# Substitutions in a nanobody directed at a rhodanese domain protein

The target was a rhodanese domain protein from Lachnoclostridium phytofermentans, and the sequence used may represent a single domain.

Target sequence: MYFEGVRLDEISRYIDRKDAIIVDLRKKEDYDKGHIPNAVSVPYTSSEELAEKVRYFKVIILYCYRGNLSMLAARDLSGIQGKVYHICGGIHAYPYRLER

The binder was a 125-residue nanobody (VHH), numbered sequentially along its chain, as was the target, with no antibody numbering scheme.

Starting sequence: QVQLQESGGGLVQPGGSLRLSCAASGFIIYYAPMGWFRQAPGKEREFVAASDQIRDKTNYADSVKGRFTISTDNAKNTVYLQMNSLNSGDTAVYYCAAVVGNTRYVRRRSAYDYWGQGTQVTVSS

Modelled complex:
């Protein structure tokens, strides 16, 4: 059990960290309409595909629309050394400016 | 230990083409933004091109758009710069560079943590 929720006011600490990756699990179309700054689009298909994208990052922050998928994805993500977080409430709860 | 090794530079006529290679070791280029920079005598090192494979994005300096193409071969852990329609303004030492991890600032020299030794490209009339 290696995942935690991250508070919204802590996300800014990770946006520009070289060892951190913020992962948008939503559809690519919704990512293109607005995403958390510096997030990578990885529409969720499988734990294995996600692991390959994030394998060498020390901090992995997952998000989806409202948090349910990203919580489950974080729980299922194994075989990586990084710390896995999810954003409670997903992008819906994110109150800051999005990037396009 | 991270190493970047450029090759493929040389002397070329105006209008000609060259392909630069940068073989990387000590990290996997898929996970690292890779860039090309160049430095003409008496000038500062300037951005040429970058590839960010995780984000499926490429970036080019305005002066090279349409003439230069950055590409990668993950199996060989190598990044390339195809340079076409060369002119005298392209004469410079070309450097390969890598970001250890993640950045929004692929155009900035200060974002890059590792650098190759450079390869000379000379476009002579």
């Amino acid at each position: 059990m290696y995942f935690e929720g991250v508070r919204l006011d802590e996300i800014s600490r990770y946006i520009d960290r070289k060892d951190a990756i913020i992962v948008d699990l939503r559809k690519k179309e919704d990512y293109d309409k607005g995403h958390i700054p510096n997030a990578v689009s990885v529409p969720y298909t499988s734990s294995e595909e996600l692991a390959e994208k994030v394998r060498y990052f020390k901090v992995i922050i997952l998000y989806c629309y409202r948090g349910n998928l990203s919580m489950l994805a974080a729980r299922d993500l194994s075989g990586i050394q990084g710390k896995v977080y999810h954003i409670c409430g997903g992008i819906h709860a994110y109150p800051y400016r999005l990037e396009r | 230990q991270v190493q970047l090794q450029e090759s493929g530079g040389g002397l070329v006529q105006p209008g000609g083409s060259l392909r630069l290679s940068c073989a990387a070791s000590g990290f996997i280029i898929y996970y690292a933004p890779m860039g090309w920079f160049r430095q003409a005598p008496g000038k500062e090192r300037e951005f040429v091109a970058a590839s960010d494979q995780i984000r499926d994005k490429t970036n080019y300096a305005d002066s090279v758009k349409g003439r230069f193409t950055i590409s990668t071969d993950n199996a060989k852990n190598t990044v390339y710069l195809q340079m076409n329609s060369l002119n005298s303004g392209d004469t410079a030492v070309y450097y390969c560079a890598a970001v250890v991890g993640n950045t929004r600032y692929v155009r900035r020299r200060s974002a890059y943590d590792y650098w190759g030794q450079g390869t000379q490209v000379t476009v002579s009339s």

The site on the target included a charged loop (Asp16 to Lys18), a loop spanning Pro37 to Val40, helical Glu52 and Lys53, the aromatic pair Tyr56 and Phe57, and Glu99. The nanobody approached it with its three complementarity-determining regions (CDRs). Every structure and outcome described here was computed, and none was measured. Each candidate was made from, and compared with, the best design so far, called the baseline.

## I54D and N102D

Binder Ile54 (CDR2) rested against target Val40 and Phe57, while Asn102 (CDR3) hydrogen-bonded to the backbones of target Lys18 and Ala20. Replacing both with aspartate was computed to be highly unfavorable. No reliable binding pose emerged, possibly because carboxylates are costly to bury beside hydrophobic side chains or backbone carbonyls.

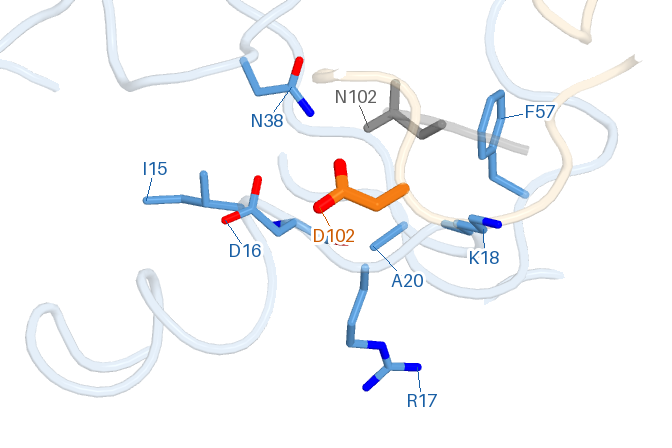
N102D is overlaid on the earlier pose near target Lys18, Ala20 and Asn38, with the old side chain gray, the new one orange and target residues blue. Throughout, dashed lines are the polar contacts of just the one model drawn; the description keeps to bonds found in a majority of the models.

## V100D and T103S

In CDR3, Val100 only grazed target Lys18, and Thr103 only grazed target Asn38. The candidate outperformed the starting design in silico and became the baseline. Both new residues remained marginal, but binder Tyr105 gained packing against target Asp16. The loop may have settled differently, though neither substitution could be credited alone.

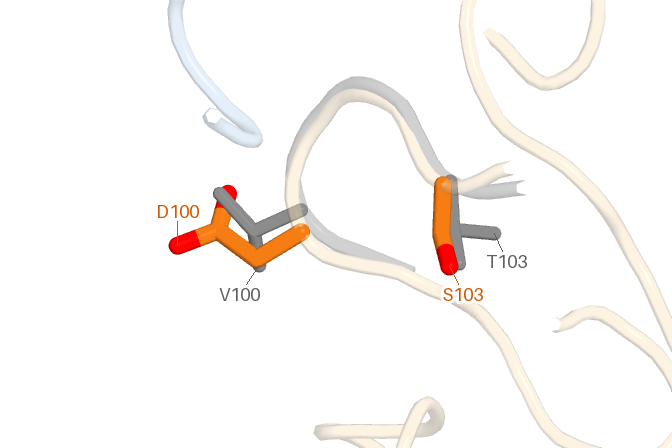
V100D and T103S are shown, with no target residue close enough to draw.

## I28L and D100V

Binder Ile28 (CDR1) lay against target Tyr56, and Asp100 was at the fringe of target Lys18. With leucine and valine there, the candidate underperformed severely in silico. Its placement on the target became uncertain. Valine at 100 had allowed a pose in the starting design, so the altered branching at 28 may have contributed.

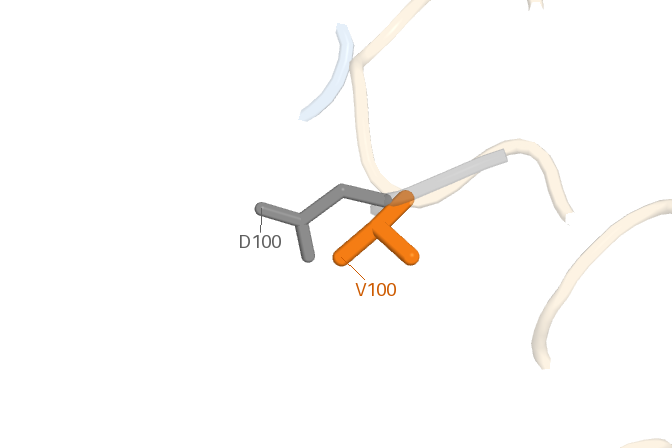
D100V is overlaid on the earlier pose, with no target residue within drawing range.

## I54L and D100R

In the baseline, Ile54 contacted target Ile21, Val40 and Phe57, while Asp100 hardly reached target Lys18. The pair of substitutions was computed to be favorable and was carried forward. Leu54 kept Val40 and Phe57 but gave up Ile21, and Arg100 stayed peripheral. These contacts did not explain the gain, although leucine may have fitted the hydrophobic patch more comfortably.

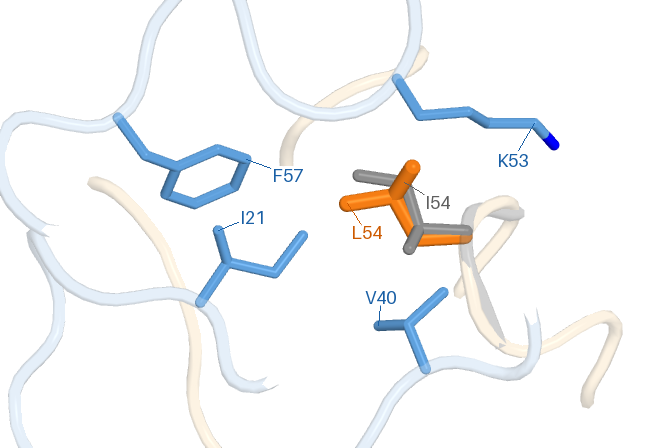
I54L is shown among target Ile21, Val40, Lys53 and Phe57.

## Y30F and L54I

Binder Tyr30 (CDR1) hydrogen-bonded to target Lys53, and Leu54 covered target Val40 and Phe57. In silico, this candidate underperformed the baseline. Phe30, lacking the hydroxyl, packed against Lys53 instead, and Ile54 regained Ile21. The additional hydrophobic contact was evidently not enough to help, but the cost could not be assigned to either substitution.

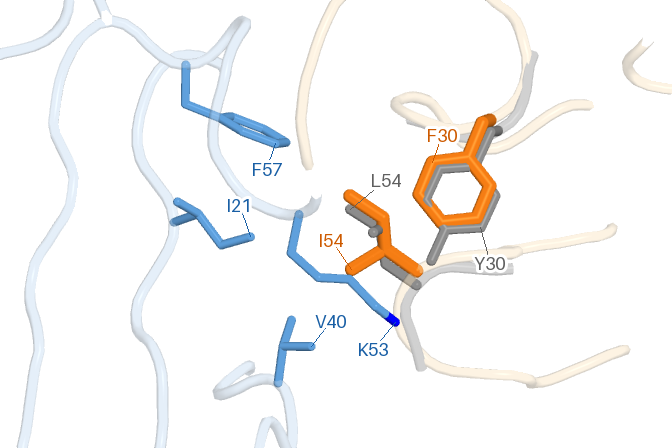
L54I and Y30F are shown with target Ile21, Val40, Lys53 and Phe57.

## R100L and S103N

Binder Arg100 and Ser103 made only glancing contact with target Lys18 and Asn38, respectively. Changing them to leucine and asparagine was computed to be strongly unfavorable, and no dependable pose was found. Such slight contacts could not account for this, so an effect on the shape of CDR3 was plausible.

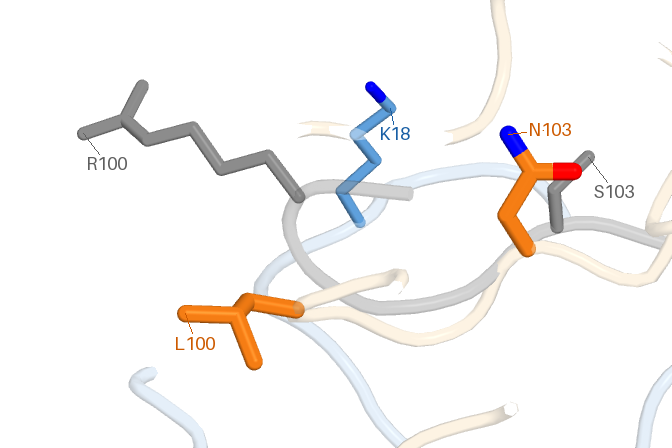
R100L and S103N are shown with target Lys18.

## Y30F and G101V

This candidate replaced Tyr30, the hydrogen-bond partner of target Lys53, and Gly101, which skimmed target Lys18 from CDR3. It underperformed by a wide margin in silico. The complex could not be modelled with confidence. Because Phe30 had previously retained a pose, Val101 was the likelier cause: a branched side chain excludes backbone conformations open to glycine.

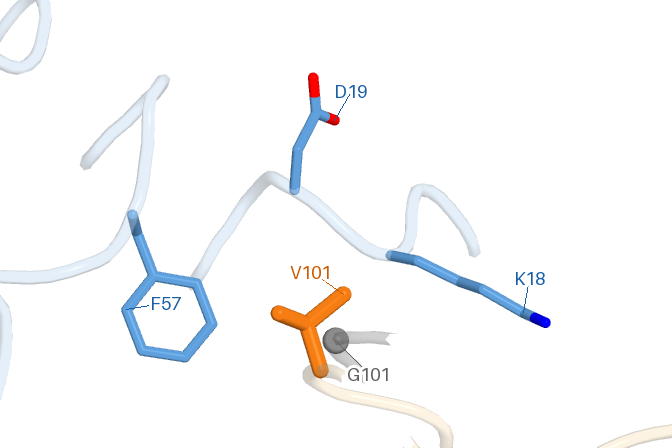
G101V is shown near target Lys18, Asp19 and Phe57.

## Y31Q and N102S

Binder Tyr31 (CDR1) hydrogen-bonded to the backbone of target Glu52 and packed against Lys53 and Tyr56. Binder Asn102 bonded to the backbones of target Lys18 and Ala20 and leaned on Lys18 and Phe57. The substitutions were computed to be unfavorable.

Gln31 retained only Tyr56. Ser102 kept the backbone bond to Lys18 and found a hydrogen bond to target Asn38, but lost Ala20 and the packing. Binder Ile28 and Val99 also disengaged from target Tyr56 and Lys18, suggesting that the smaller side chains loosened both loops.

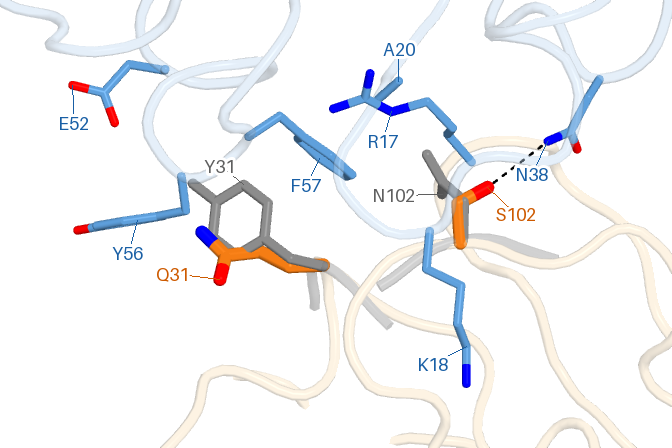
N102S and Y31Q are shown with target residues including Lys18, Ala20, Asn38, Glu52 and Tyr56.

## R100K and S103F

Lysine and phenylalanine replaced Arg100 and Ser103, which brushed target Lys18 and Asn38. The baseline outperformed this candidate in silico. Lys100 remained marginal, whereas Phe103 packed against target Asp16 and Lys18, and binder Asn102 lost its packing on Lys18. The bulky ring may have displaced a more useful contact.

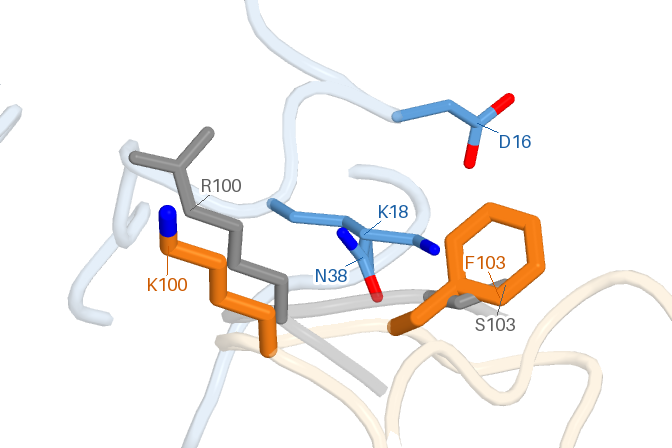
S103F and R100K are shown near target Asp16, Lys18 and Asn38.

## L54V and G101S

Binder Leu54 sat on target Val40 and Phe57, and Gly101 bordered target Lys18. The computed effect of substituting both was very unfavorable. No convincing pose remained. Valine may have been too short for the hydrophobic patch, serine may have restricted the loop, or both.

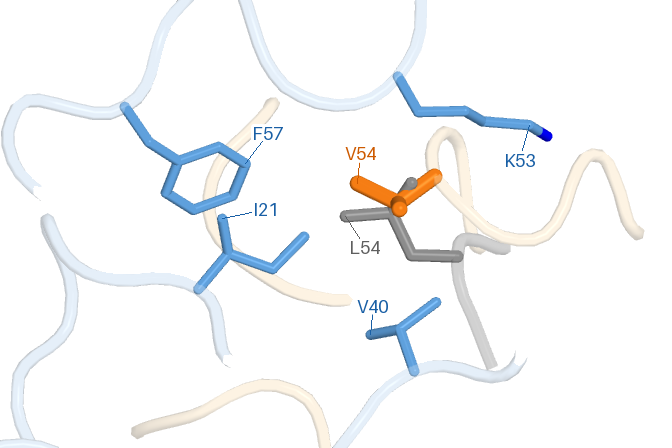
L54V is shown with target Ile21, Val40, Lys53 and Phe57.

## A32S and L54I

Binder Ala32 (CDR1) had no persistent target contact, while Leu54 engaged target Val40 and Phe57. The candidate underperformed in silico. Ser32 also stayed clear of the target, and Ile54 kept the same partners, so the contacts offered no explanation. Together with the earlier L54I result, this suggested a preference for leucine, though that substitution was never isolated.

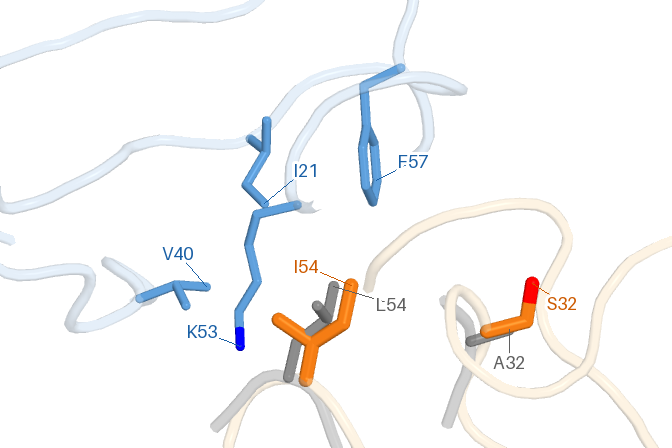
L54I and A32S are shown with target Ile21, Val40, Lys53 and Phe57.

## I28V and R100K

Binder Ile28 packed against target Tyr56, and Arg100 scarcely met target Lys18. These substitutions were computed to be roughly neutral, and the baseline was retained. Val28 and Lys100 reproduced the old contacts, probably because they preserved β-branching and positive charge, respectively. This also pointed to Phe103 as the likelier liability in the R100K and S103F candidate.

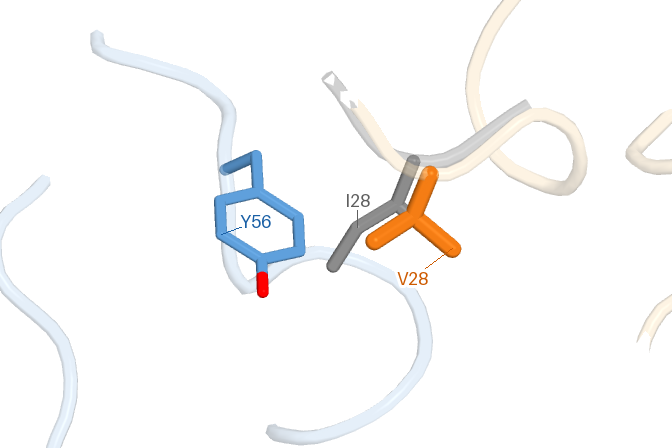
I28V is shown beside target Tyr56.

## Y30S and Y31W

Binder Tyr30 bonded to target Lys53, while Tyr31 engaged target Glu52, Lys53 and Tyr56. Serine and tryptophan at these positions were computed to be markedly unfavorable. Ser30 made no lasting contact, Trp31 only grazed target Glu52, Lys53 and Phe57, and binder Ile28 and Val99 lost their packing. Serine was probably too short, and tryptophan too bulky, to seat CDR1.

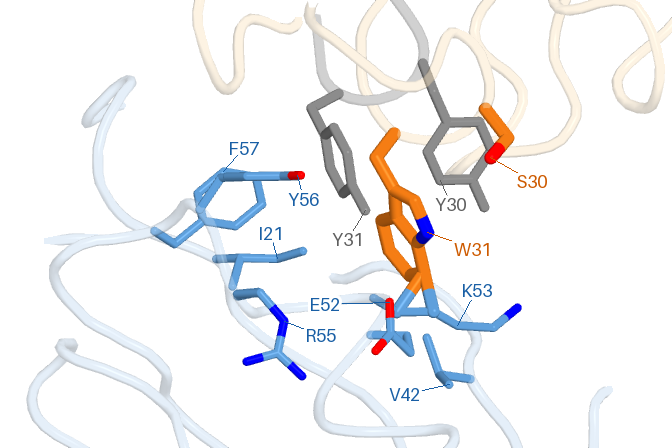
Y31W and Y30S are shown with target residues including Glu52, Lys53, Tyr56 and Phe57.

## Y30F and R55K

Binder Tyr30 hydrogen-bonded to target Lys53. Arg55 (CDR2) bonded to both the side chain and backbone of target Asn38 and packed against Asn38 and Val40. The candidate outperformed the baseline in silico and replaced it.

Phe30 packed against Lys53, and Lys55 kept everything except the backbone bond. A gain despite the loss of hydrogen bonds suggested that those bonds had contributed little, as is common where water competes. Either substitution, or both, could have been responsible.

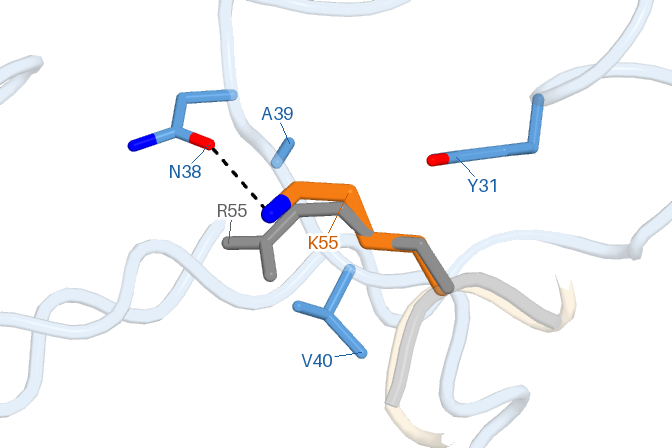
R55K is shown near target Tyr31, Asn38, Ala39 and Val40.

## N102E and R104H

Binder Asn102 held the backbones of target Lys18 and Ala20, while Arg104 (CDR3) formed salt bridges with target Asp16 and Glu99 and lay against Asn38. In silico, the candidate underperformed heavily, yielding no credible pose. Histidine is shorter than arginine and mostly neutral, so it probably could not bridge the acids, and glutamate added negative charge nearby.

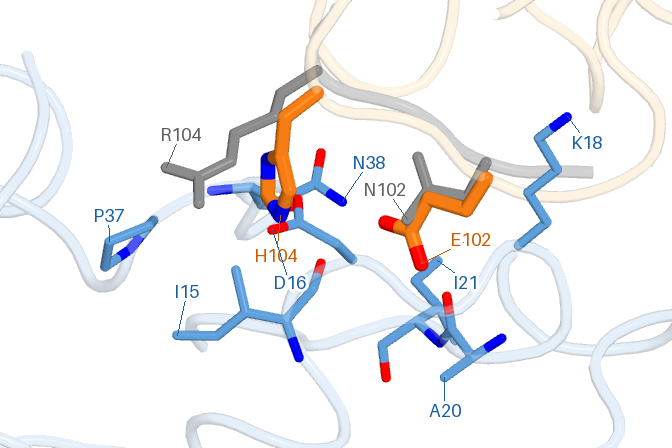
N102E and R104H are overlaid on the earlier pose near target residues including Asp16, Lys18, Ala20 and Asn38.

## K55T and G101L

Binder Lys55 engaged target Asn38 and Val40, and Gly101 lightly touched target Lys18. Threonine and leucine in their place were computed to be highly unfavorable. The pose was again unresolved. Threonine may have lacked the reach to Asn38, and leucine may have crowded or stiffened CDR3.

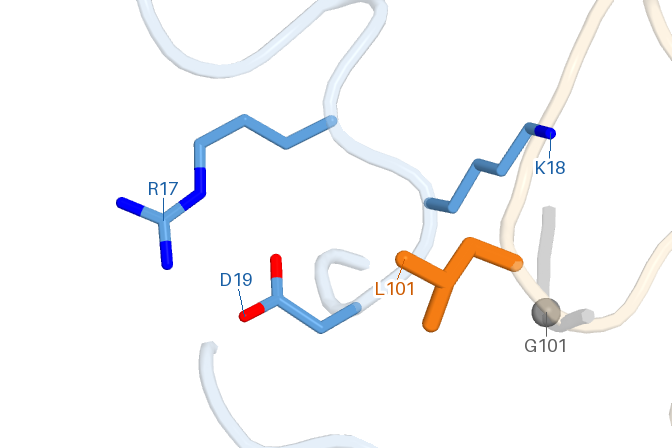
G101L is overlaid on the earlier pose near target Arg17, Lys18 and Asp19.

## G101R and N102R

Arginines replaced Gly101, at the edge of target Lys18, and Asn102, which contacted target Lys18, Ala20 and Phe57. The result underperformed the baseline greatly in silico.

Both arginines packed against Lys18, and Arg102 kept the Lys18 backbone bond and Phe57 but lost Ala20. Target Glu99 switched its salt bridge from binder Arg104 to Lys55, and Arg104 picked up target Ile15. Binder Val99 and Tyr105 lost their packing. The long, cationic side chains appeared to have shifted CDR3 out of its fit.

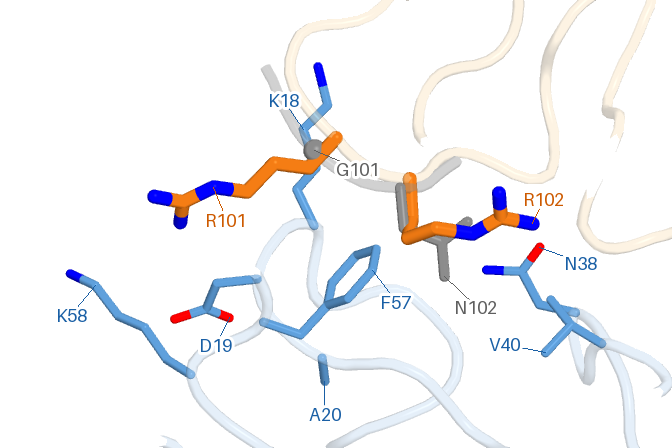
N102R and G101R are shown with target residues including Lys18, Asp19, Ala20 and Phe57.

## Y31F and Y105F

Binder Tyr31 bonded to the backbone of target Glu52 and packed against Lys53 and Tyr56, while Tyr105 (CDR3) rested on target Asp16. Removing both hydroxyls was computed to be strongly unfavorable. Phe31 relocated to target Lys18, Asp19 and Phe57, and Phe105 made no stable contact. The shift suggested that one or both hydroxyls had helped orient the nanobody.

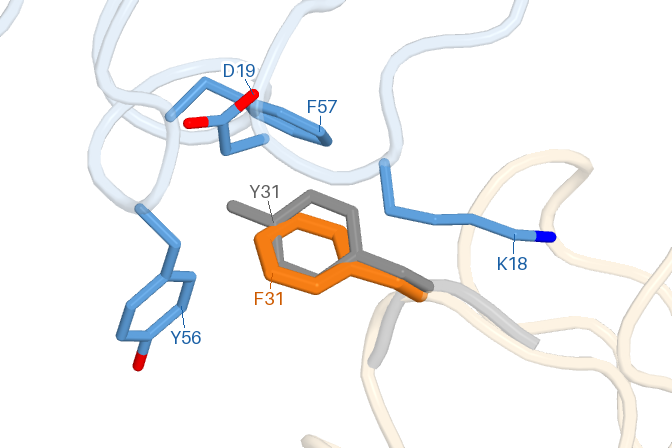
Y31F is shown with the old binder overlaid on the new pose, near target Lys18, Asp19, Tyr56 and Phe57.

## The resulting design

The best design was the Y30F and R55K candidate, which also carried I54L, V100R and T103S relative to the start. It outperformed the starting design by a large margin in silico, and its interface was predicted with confidence.

Final sequence: QVQLQESGGGLVQPGGSLRLSCAASGFIIFYAPMGWFRQAPGKEREFVAASDQLKDKTNYADSVKGRFTISTDNAKNTVYLQMNSLNSGDTAVYYCAAVRGNSRYVRRRSAYDYWGQGTQVTVSS

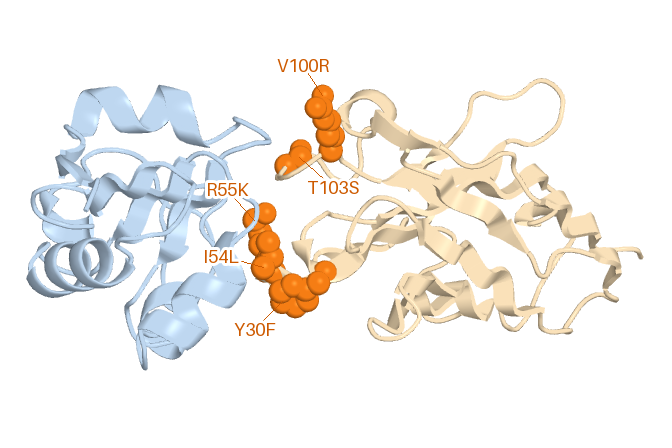
The whole final complex is shown with the target pale blue, the binder pale orange and side chains that differ from the start as orange spheres.

## What the predictions favored at this site

Because substitutions came in pairs, these preferences were inferred. In CDR1, the predictions favored a β-branched hydrophobe at 28 against target Tyr56, an aromatic ring at 30 against target Lys53, and tyrosine at 31 to reach the target Glu52 backbone. In CDR2, they favored leucine at 54 on target Val40 and Phe57, and a long, basic side chain at 55 beside target Asn38.

In CDR3, the favored arrangement surrounded target Lys18 with packing from Val99, backbone hydrogen bonds from Asn102 and Ala111, and a salt bridge from Asp113. Binder Arg104 bridged target Asp16 and Glu99, and Tyr105 packed against that aspartate. Glycine at 101, serine at 103 and a charged residue at 100 were preferred despite minimal contact.

The predictions argued against any side chain at 101, replacement of binder Tyr31 or Asn102, bulk at 103, a short or acidic residue at 54, and loss of the positive charge at 104.